# Side-chain replacements in a minibinder against VapC

This site on the bacterial ribonuclease VapC poses a mixed chemical problem: hydrophobic side chains lie among charged ones on its helices, beside loops with exposed backbone. A binder has to cover the greasy patches without stranding polar groups away from water.

Target sequence: MIVADTNLLIYLYVQGDRTADSEAVLRRDATWAVPLLWRSEFRNALIGLVRKEFVQLEKAVAIVDEAERWLAGREYSVISRHVLTLAEHSGCSAYDCEFVALAQDLGVPLVTTDQRVLKAFPDLAVSPQTFLG

Starting minibinder, 71 residues: SHISFMGAARIFLHQQGLESSFDEIILAAGGDDEVFVEDLLAFAKEKGVSEKDYNDIEKYLRELLERRKRQ

Predicted complex (target, then binder):
């Protein structure tokens, strides 16, 4: 099991330079967990791609429908004190620290390309490349 | 469209009500994209997916496979 950041999910569905890495992560471990915040971040990222004309709205809706069904059994709330404590100590955003807090609570790696998160939590957060070894 | 190879496969299976089989099919392919496509298509045919939906996904996935080989 891994905690996946929202960008890793975007890379999985929308063809780009990091899609191959995201696909390889899925092949290594198909059990992805996310904090409930992921829905808001995923919708926001997809509508940005729709506005840039990289993805048609109908396809963005299909992506959301599938991803929400896939992750429905592995969506978690996090404890606000835990998130705020991580954010204050690390300087990372509270949004990023929801993913970190979940990974700590589950005892699993956070797979992310965010360099700030990778630097702040080197014993927990791993890049797709480091995860794949 | 900029939908990835895995995105297209996942969306297809979800729309057919077959999403629970994705993990088995991808693991059995062992990282071989051609084996994955052949196994996905064989599974769709076994499950009685309509001829139109089968032909549409086959064409799309095979075009994406060809693009990957050229990169």
């Amino acid at each position: 099991m891994i905690v996946a950041d929202t960008n890793l999910l975007i890379y999985l569905y929308v063809q780009g330079d990091r899609t191959a890495d995201s696909e390889a992560v899925l092949r290594r471990d198909a059990t992805w967990a996310v904090p409930l915040l992921w829905r808001s971040e995923f919708r926001n990222a997809l509508i940005g791609l729709v506005r840039k004309e990289f993805v048609q709205l109908e396809k963005a809706v299909a992506i959301v429908d599938e991803a929400e069904r896939w992750l429905a059994g592995r969506e978690y709330s996090v404890i606000s004190r835990h998130v705020l404590t991580l954010a204050e100590h690390s300087g990372c955003s509270a949004y990023d620290c929801e993913f970190v807090a979940l990974a700590q609570d589950l005892g699993v790696p956070l797979v992310t390309t965010d360099q700030r998160v990778l630097k702040a939590f080197p014993d927990l957060a791993v890049s797709p490349q480091t995860f794949l070894g | 469209s900029h939908i990835s190879f895995m995105g297209a496969a996942r969306i297809f299976l979800h729309q057919q009500g077959l999403e629970s089989s994705f993990d088995e099919i991808i693991l059995a392919a062992g990282g071989d994209d051609e084996v994955f496509v052949e196994d996905l298509l064989a599974f769709a045919k076994e499950k009685g997916v309509s001829e139109k939906d089968y032909n549409d996904i086959e064409k799309y996935l095979r075009e994406l496979l060809e693009r990957r080989k050229r990169q």

All structures and binding outcomes here are computed, not measured. Each round makes replacements in the binder, working from the best design so far.

## Round 1: serine 4 to methionine

Ser4, in the binder's opening loop, hydrogen-bonds to the backbone of target Leu12 and Tyr13 and rests against Tyr13 and Gln15. With methionine, the modelled interface deteriorates sharply, and no reliable binding pose emerges. Losing the hydroxyl and adding length probably both disturb the fit.

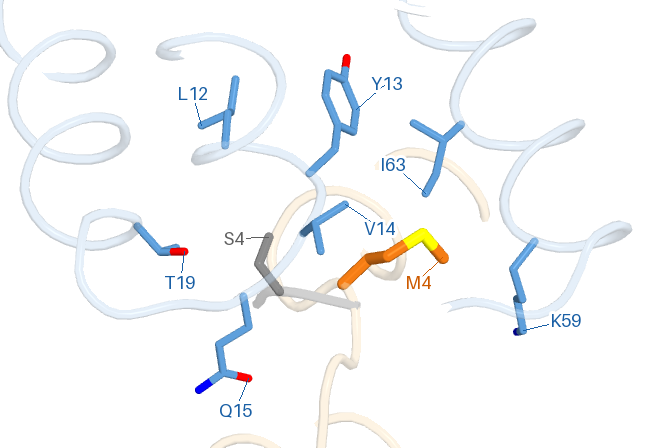
Serine 4 to methionine (old side chain gray, new orange), with target Leu12, Tyr13 and Gln15 in blue. The close-ups each come from a single predicted structure, whose polar contacts are dashed; the description keeps to bonds found in a majority of the models.

## Round 2: histidine 14 to valine, isoleucine 26 to phenylalanine

His14, on binder helix 1, touches target Asp65, Glu66 and Arg69; Ile26, on helix 2, touches target Arg27. Predicted binding is about unchanged, and the pair is not kept. Val14 loses Asp65, while Phe26 spreads across target Glu23, Leu26 and Arg27, so a loss and a gain may cancel.

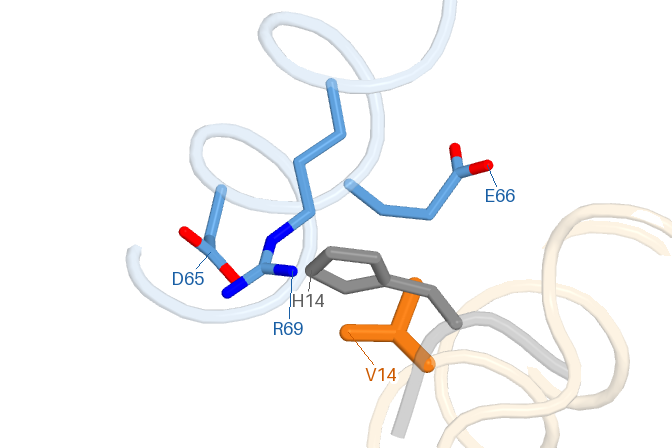
Histidine 14 to valine, beside target Asp65, Glu66 and Arg69.

## Round 3: glycine 7 to isoleucine, arginine 68 to aspartate

Gly7, on binder helix 1, grazes target Leu12 and Tyr13. Arg68, on helix 4, forms a salt bridge with target Glu23, close to target Arg27. The variant is a far poorer predicted binder and cannot be placed with confidence. Crowding at position 7 or repulsion between the new aspartate and Glu23 could be responsible.

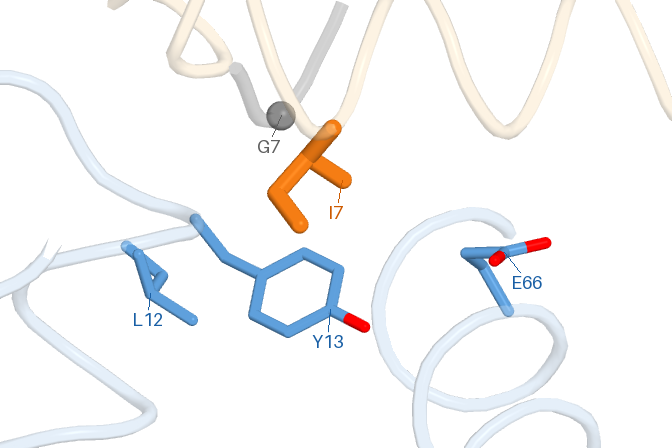
Glycine 7 to isoleucine, with target Leu12, Tyr13 and Glu66.

## Round 4: histidine 2 to tyrosine, isoleucine 3 to tyrosine

In the binder's opening loop, His2 pairs backbones with target Gln15 and both packs and hydrogen-bonds with target Phe54. Ile3 meets target Lys59 and Ile63. The modelled interaction gets weaker. Tyr3 keeps the same partners, whereas Tyr2 leaves Phe54 to lean on Gln15. That shift may be the cost, though neither replacement is tested alone.

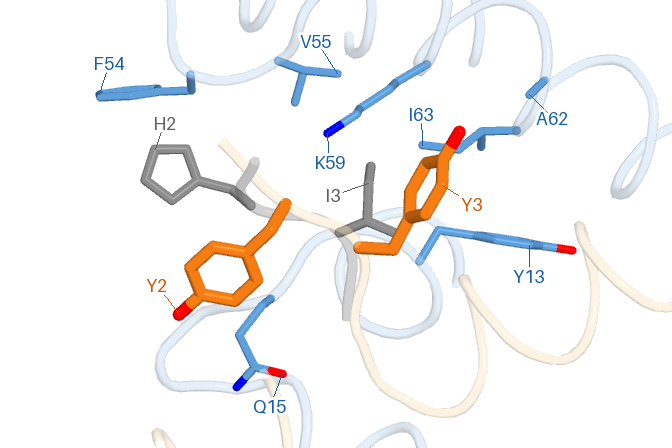
Histidine 2 and isoleucine 3 to tyrosine, with target Gln15, Phe54, Lys59 and Ile63.

## Round 5: serine 4 to tyrosine, glutamate 19 to aspartate

Ser4 bonds to the target backbone at Leu12 and Tyr13, and Glu19, on binder helix 2, forms a salt bridge with target Arg69. The modelled interface deteriorates severely, leaving no dependable pose. Tyrosine is probably too bulky here, although the shorter acid may contribute.

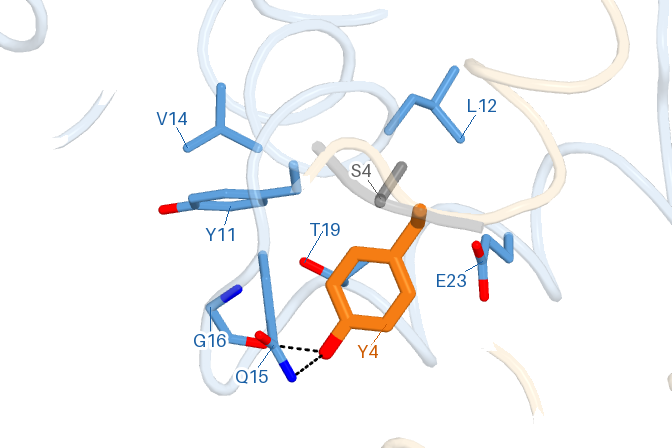
Serine 4 to tyrosine, near target Leu12, Val14 and Gln15.

## Round 6: serine 4 to threonine

Threonine adds a methyl group to the serine that bonds to target Leu12 and Tyr13. The modelled interaction holds about level, and serine stays. Thr4 preserves the hydrogen bonds and adds packing against target Leu12, Val14 and Thr19. A small hydroxyl-bearing residue seems to be what fits.

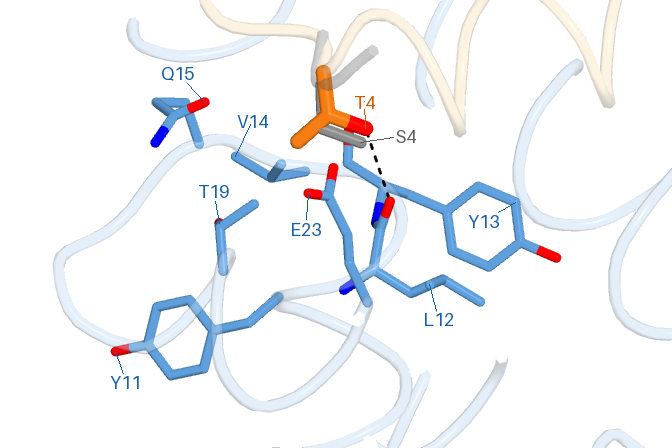
Serine 4 to threonine, among target Leu12, Tyr13, Val14 and Thr19.

## Round 7: histidine 14 to alanine

Alanine removes the ring lying across target Asp65, Glu66 and Arg69. This gives a poorer predicted binder. Ala14 only brushes Glu66 and Arg69, suggesting that a methyl group is too short to engage this charged patch.

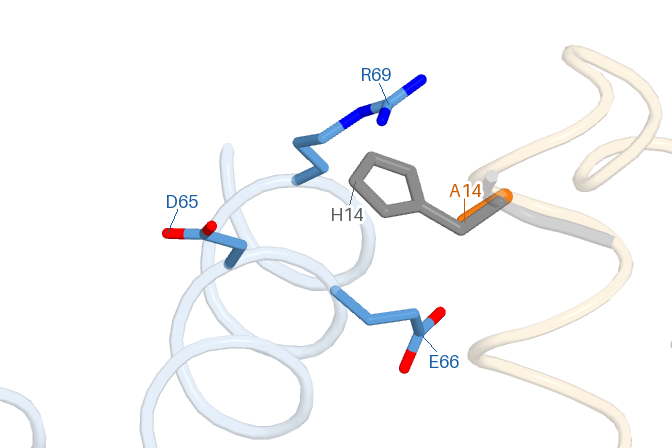
Histidine 14 to alanine, opposite target Asp65, Glu66 and Arg69.

## Round 8: glycine 7 to valine, histidine 14 to glutamate

Gly7 skims target Leu12 and Tyr13, while His14 covers target Asp65, Glu66 and Arg69. The modelled interaction gets much weaker, and the binder's placement becomes uncertain. Valine may obstruct the close approach of helix 1, and glutamate may be repelled by the target's acids.

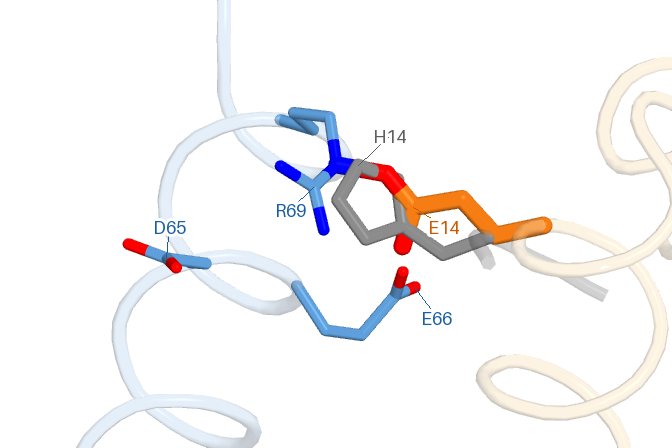
Histidine 14 to glutamate, with target Asp65, Glu66 and Arg69.

## Round 9: methionine 6 to valine, arginine 10 to methionine

On binder helix 1, Met6 contacts target Leu12 and Glu23. Arg10 lies against target Tyr13, Glu66 and Trp70, forming a salt bridge with Glu66. The modelled interface deteriorates. Both new residues retain the packing partners, but the salt bridge disappears, as does position 6's backbone hydrogen bond to Glu23. Packing alone apparently cannot compensate, though the replacements' separate effects are unknown.

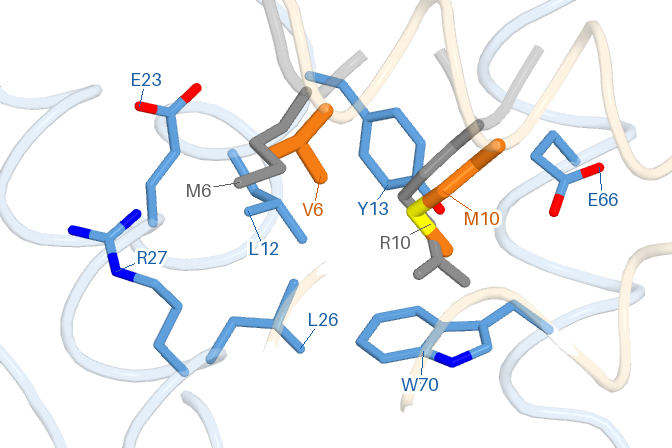
Methionine 6 to valine and arginine 10 to methionine, with target Leu12, Tyr13, Glu23, Glu66 and Trp70.

## Round 10: isoleucine 26 to phenylalanine

Ile26, which touches target Arg27, is now replaced alone. The modelled interface improves greatly, making this the best design so far. Phe26 spans target Glu23, Leu26 and Arg27, and binder Leu27 also reaches Arg27. The flat ring probably suits the surface formed by the target's leucine and the hydrocarbon stems of its charged neighbours. By comparison, valine 14 appears to have cancelled this gain in round 2.

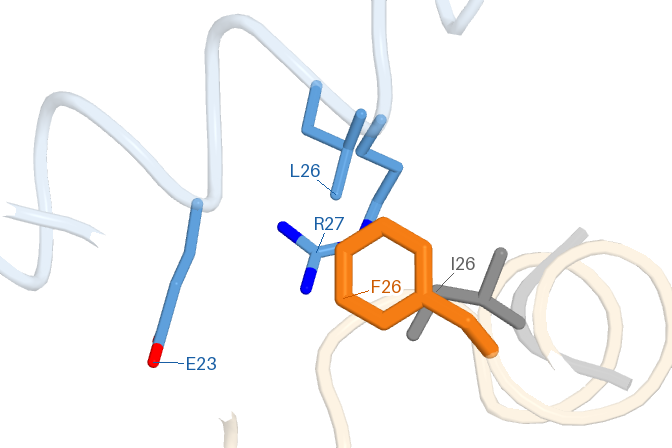
Isoleucine 26 to phenylalanine, beside target Glu23, Leu26 and Arg27.

## Round 11: histidine 14 to tyrosine, aspartate 23 to leucine

His14 contacts target Asp65, Glu66 and Arg69, while Asp23, on binder helix 2, scarcely reaches target Ala30. The result is a better predicted binder, and both replacements carry forward. Tyr14 keeps histidine's partners, and Leu23 settles against target Leu26. Extending the hydrophobic contact beside binder Phe26 is a plausible reason, but this round cannot apportion the gain.

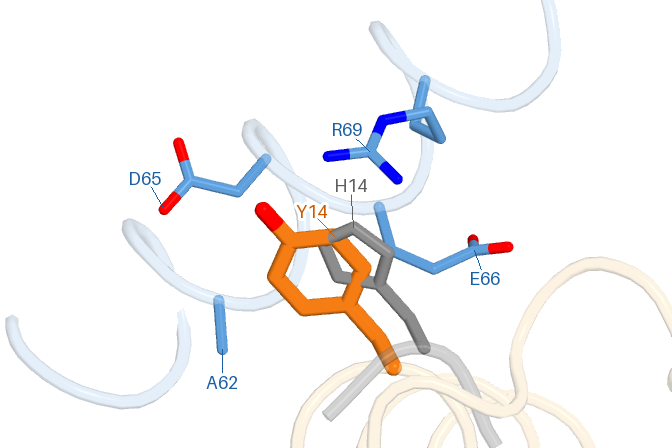
Histidine 14 to tyrosine, with target Ala62, Asp65, Glu66 and Arg69.

## Round 12: phenylalanine 5 to leucine

Phe5, on binder helix 1, makes only glancing contact with target Gln15. With leucine the modelled interaction gets stronger, and this becomes the best design so far. Leu5 is just as peripheral, so its own contacts do not explain the result. Binder Arg68 gains a hydrogen bond to Gln15, hinting at an indirect effect.

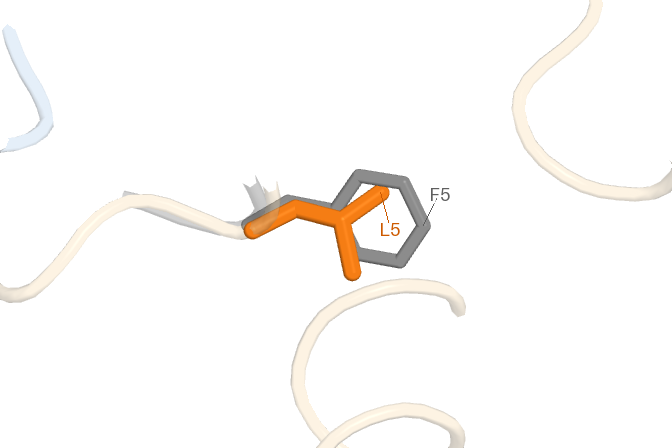
Phenylalanine 5 to leucine, with no target residue near enough to draw.

## Round 13: leucine 5 to asparagine, arginine 68 to asparagine

Leu5 grazes target Gln15; Arg68 hydrogen-bonds to that residue and pairs with the charge of target Glu23. The modelled interface deteriorates sharply. Both asparagines merely brush Gln15, and the salt bridge is gone. Losing arginine's reach and charge probably matters, though asparagine may also destabilize either helix.

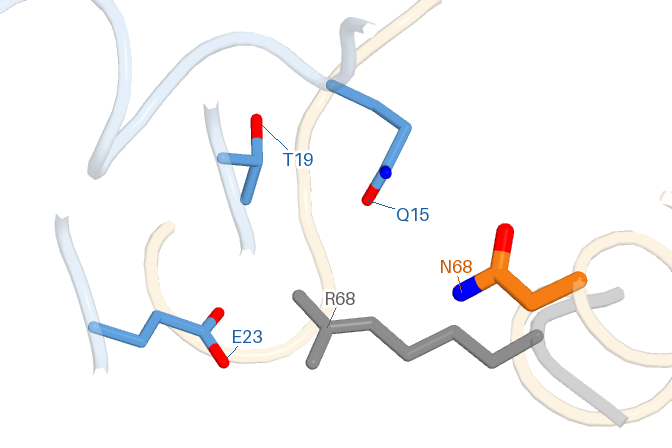
Arginine 68 to asparagine, with target Gln15, Thr19 and Glu23.

## Round 14: isoleucine 11 to tyrosine

Ile11, on binder helix 1, sits against target Ala62 and Ile63. The tyrosine variant is a poorer predicted binder. Its ring keeps Ala62 but trades Ile63 for target Lys59, suggesting that a compact aliphatic side chain fits this hydrophobic spot better.

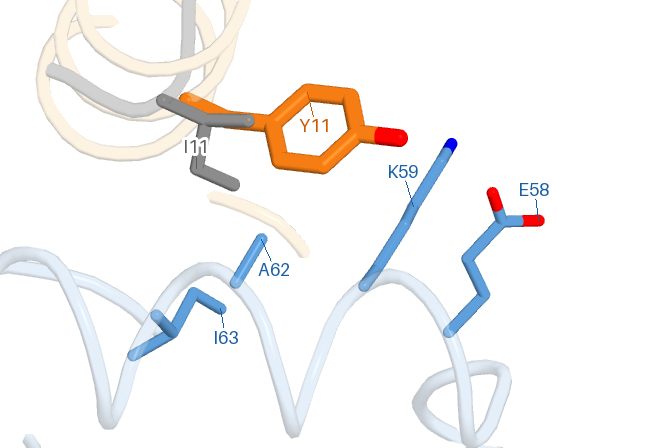
Isoleucine 11 to tyrosine, near target Lys59, Ala62 and Ile63.

## Round 15: phenylalanine 26 to histidine

Phe26 covers target Glu23, Leu26 and Arg27. With histidine, the modelled interaction gets weaker. His26 still touches Leu26 and Arg27 and hydrogen-bonds to the Glu23 backbone, but binder Leu23 loses its packing against target Leu26. The new bond probably does not repay the loss of nonpolar coverage.

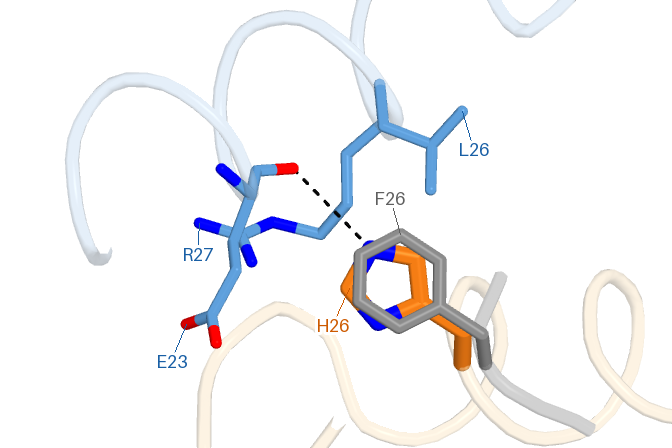
Phenylalanine 26 to histidine, beside target Glu23, Leu26 and Arg27.

## Round 16: glycine 7 to valine, leucine 23 to methionine

Gly7 lightly touches target Leu12 and Tyr13, and Leu23 rests on target Leu26. Together the replacements give a far poorer predicted binder. Val7 presses on Tyr13, binder Ser4 loses a hydrogen bond to that residue's backbone, and Met23 only skims target Leu26 and Ala30. Valine may wedge the chains apart. Every variant enlarging position 7 fares much worse, although each carries another replacement.

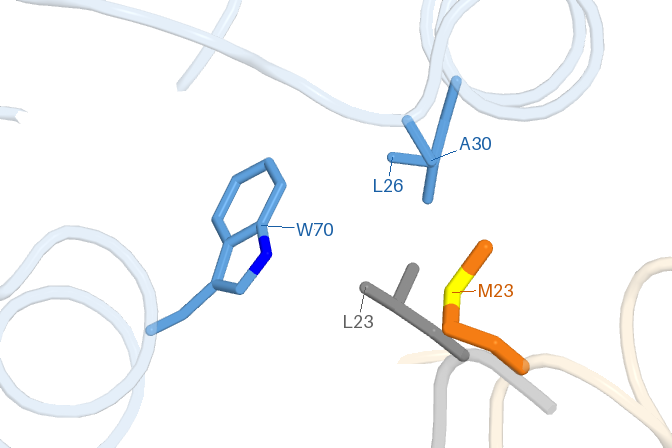
Leucine 23 to methionine, with target Leu26, Ala30 and Trp70.

## Round 17: phenylalanine 26 to glutamine, leucine 27 to lysine

On binder helix 2, Phe26 spans target Glu23, Leu26 and Arg27, and Leu27 also meets Arg27. The modelled interface deteriorates greatly. Gln26 makes the same contacts as histidine did, while Lys27 finds no lasting partner. Reduced hydrophobic surface and a positive charge near target Arg27 may both contribute.

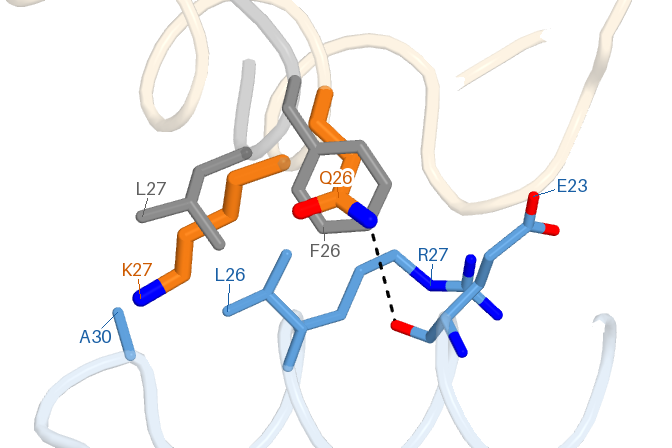
Phenylalanine 26 to glutamine and leucine 27 to lysine, with target Glu23, Leu26 and Arg27.

## Round 18: tyrosine 14 to asparagine

Tyr14 lies across target Asp65, Glu66 and Arg69. With asparagine, predicted binding is essentially unchanged, and tyrosine stays. Asn14 touches Glu66 and hydrogen-bonds to Arg69, so a polar bond may substitute for the ring's broader packing, an option that alanine and valine side chains lack.

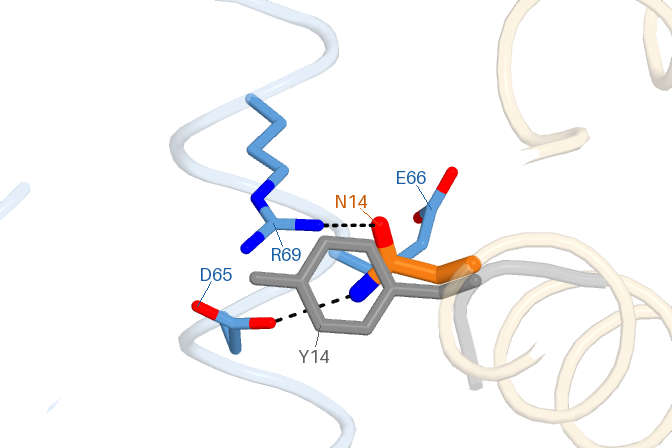
Tyrosine 14 to asparagine, opposite target Asp65, Glu66 and Arg69.

## The resulting design

The best design overall comes from round 12 and is a far better predicted binder than the start. It combines phenylalanine 5 to leucine, histidine 14 to tyrosine, aspartate 23 to leucine and isoleucine 26 to phenylalanine.

Final sequence: SHISLMGAARIFLYQQGLESSFLEIFLAAGGDDEVFVEDLLAFAKEKGVSEKDYNDIEKYLRELLERRKRQ

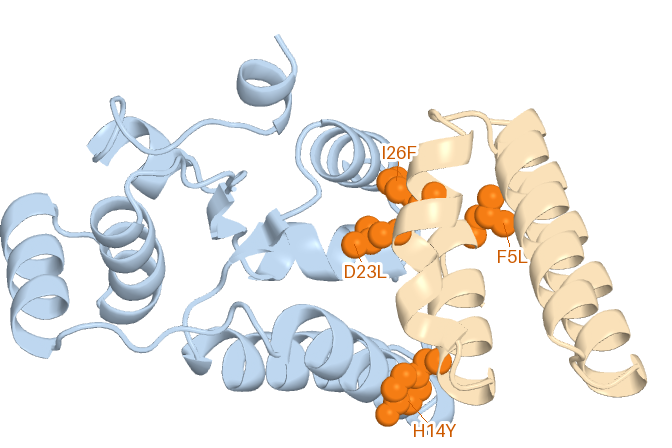
The final complex, with the target pale blue, the binder pale orange and side chains differing from the start as orange spheres.

## What this target wants from a binder

The predictions favor hydrophobic cover around target Leu26 and Arg27. Binder Phe26 is the clearest contributor, flanked by leucines at 23 and 27. Near the target loop they favor a close fit, with serine or threonine at binder position 4 and probably glycine at 7. Leucine is preferred to phenylalanine at 5, and isoleucine to tyrosine at 11. Position 14 appears to accept varied side chains that can hydrogen-bond and reach target Glu66 and Arg69.

The favored design also keeps binder His2 against target Phe54, and salt bridges from binder Arg10, Glu19 and Arg68 to target Glu66, Arg69 and Glu23, respectively, though these positions are tested only in paired replacements. The predictions argue against bulk at binder positions 4 and 7, small nonpolar residues at 14, polar residues on the hydrophobic face of helix 2, and replacements that give up those salt bridges.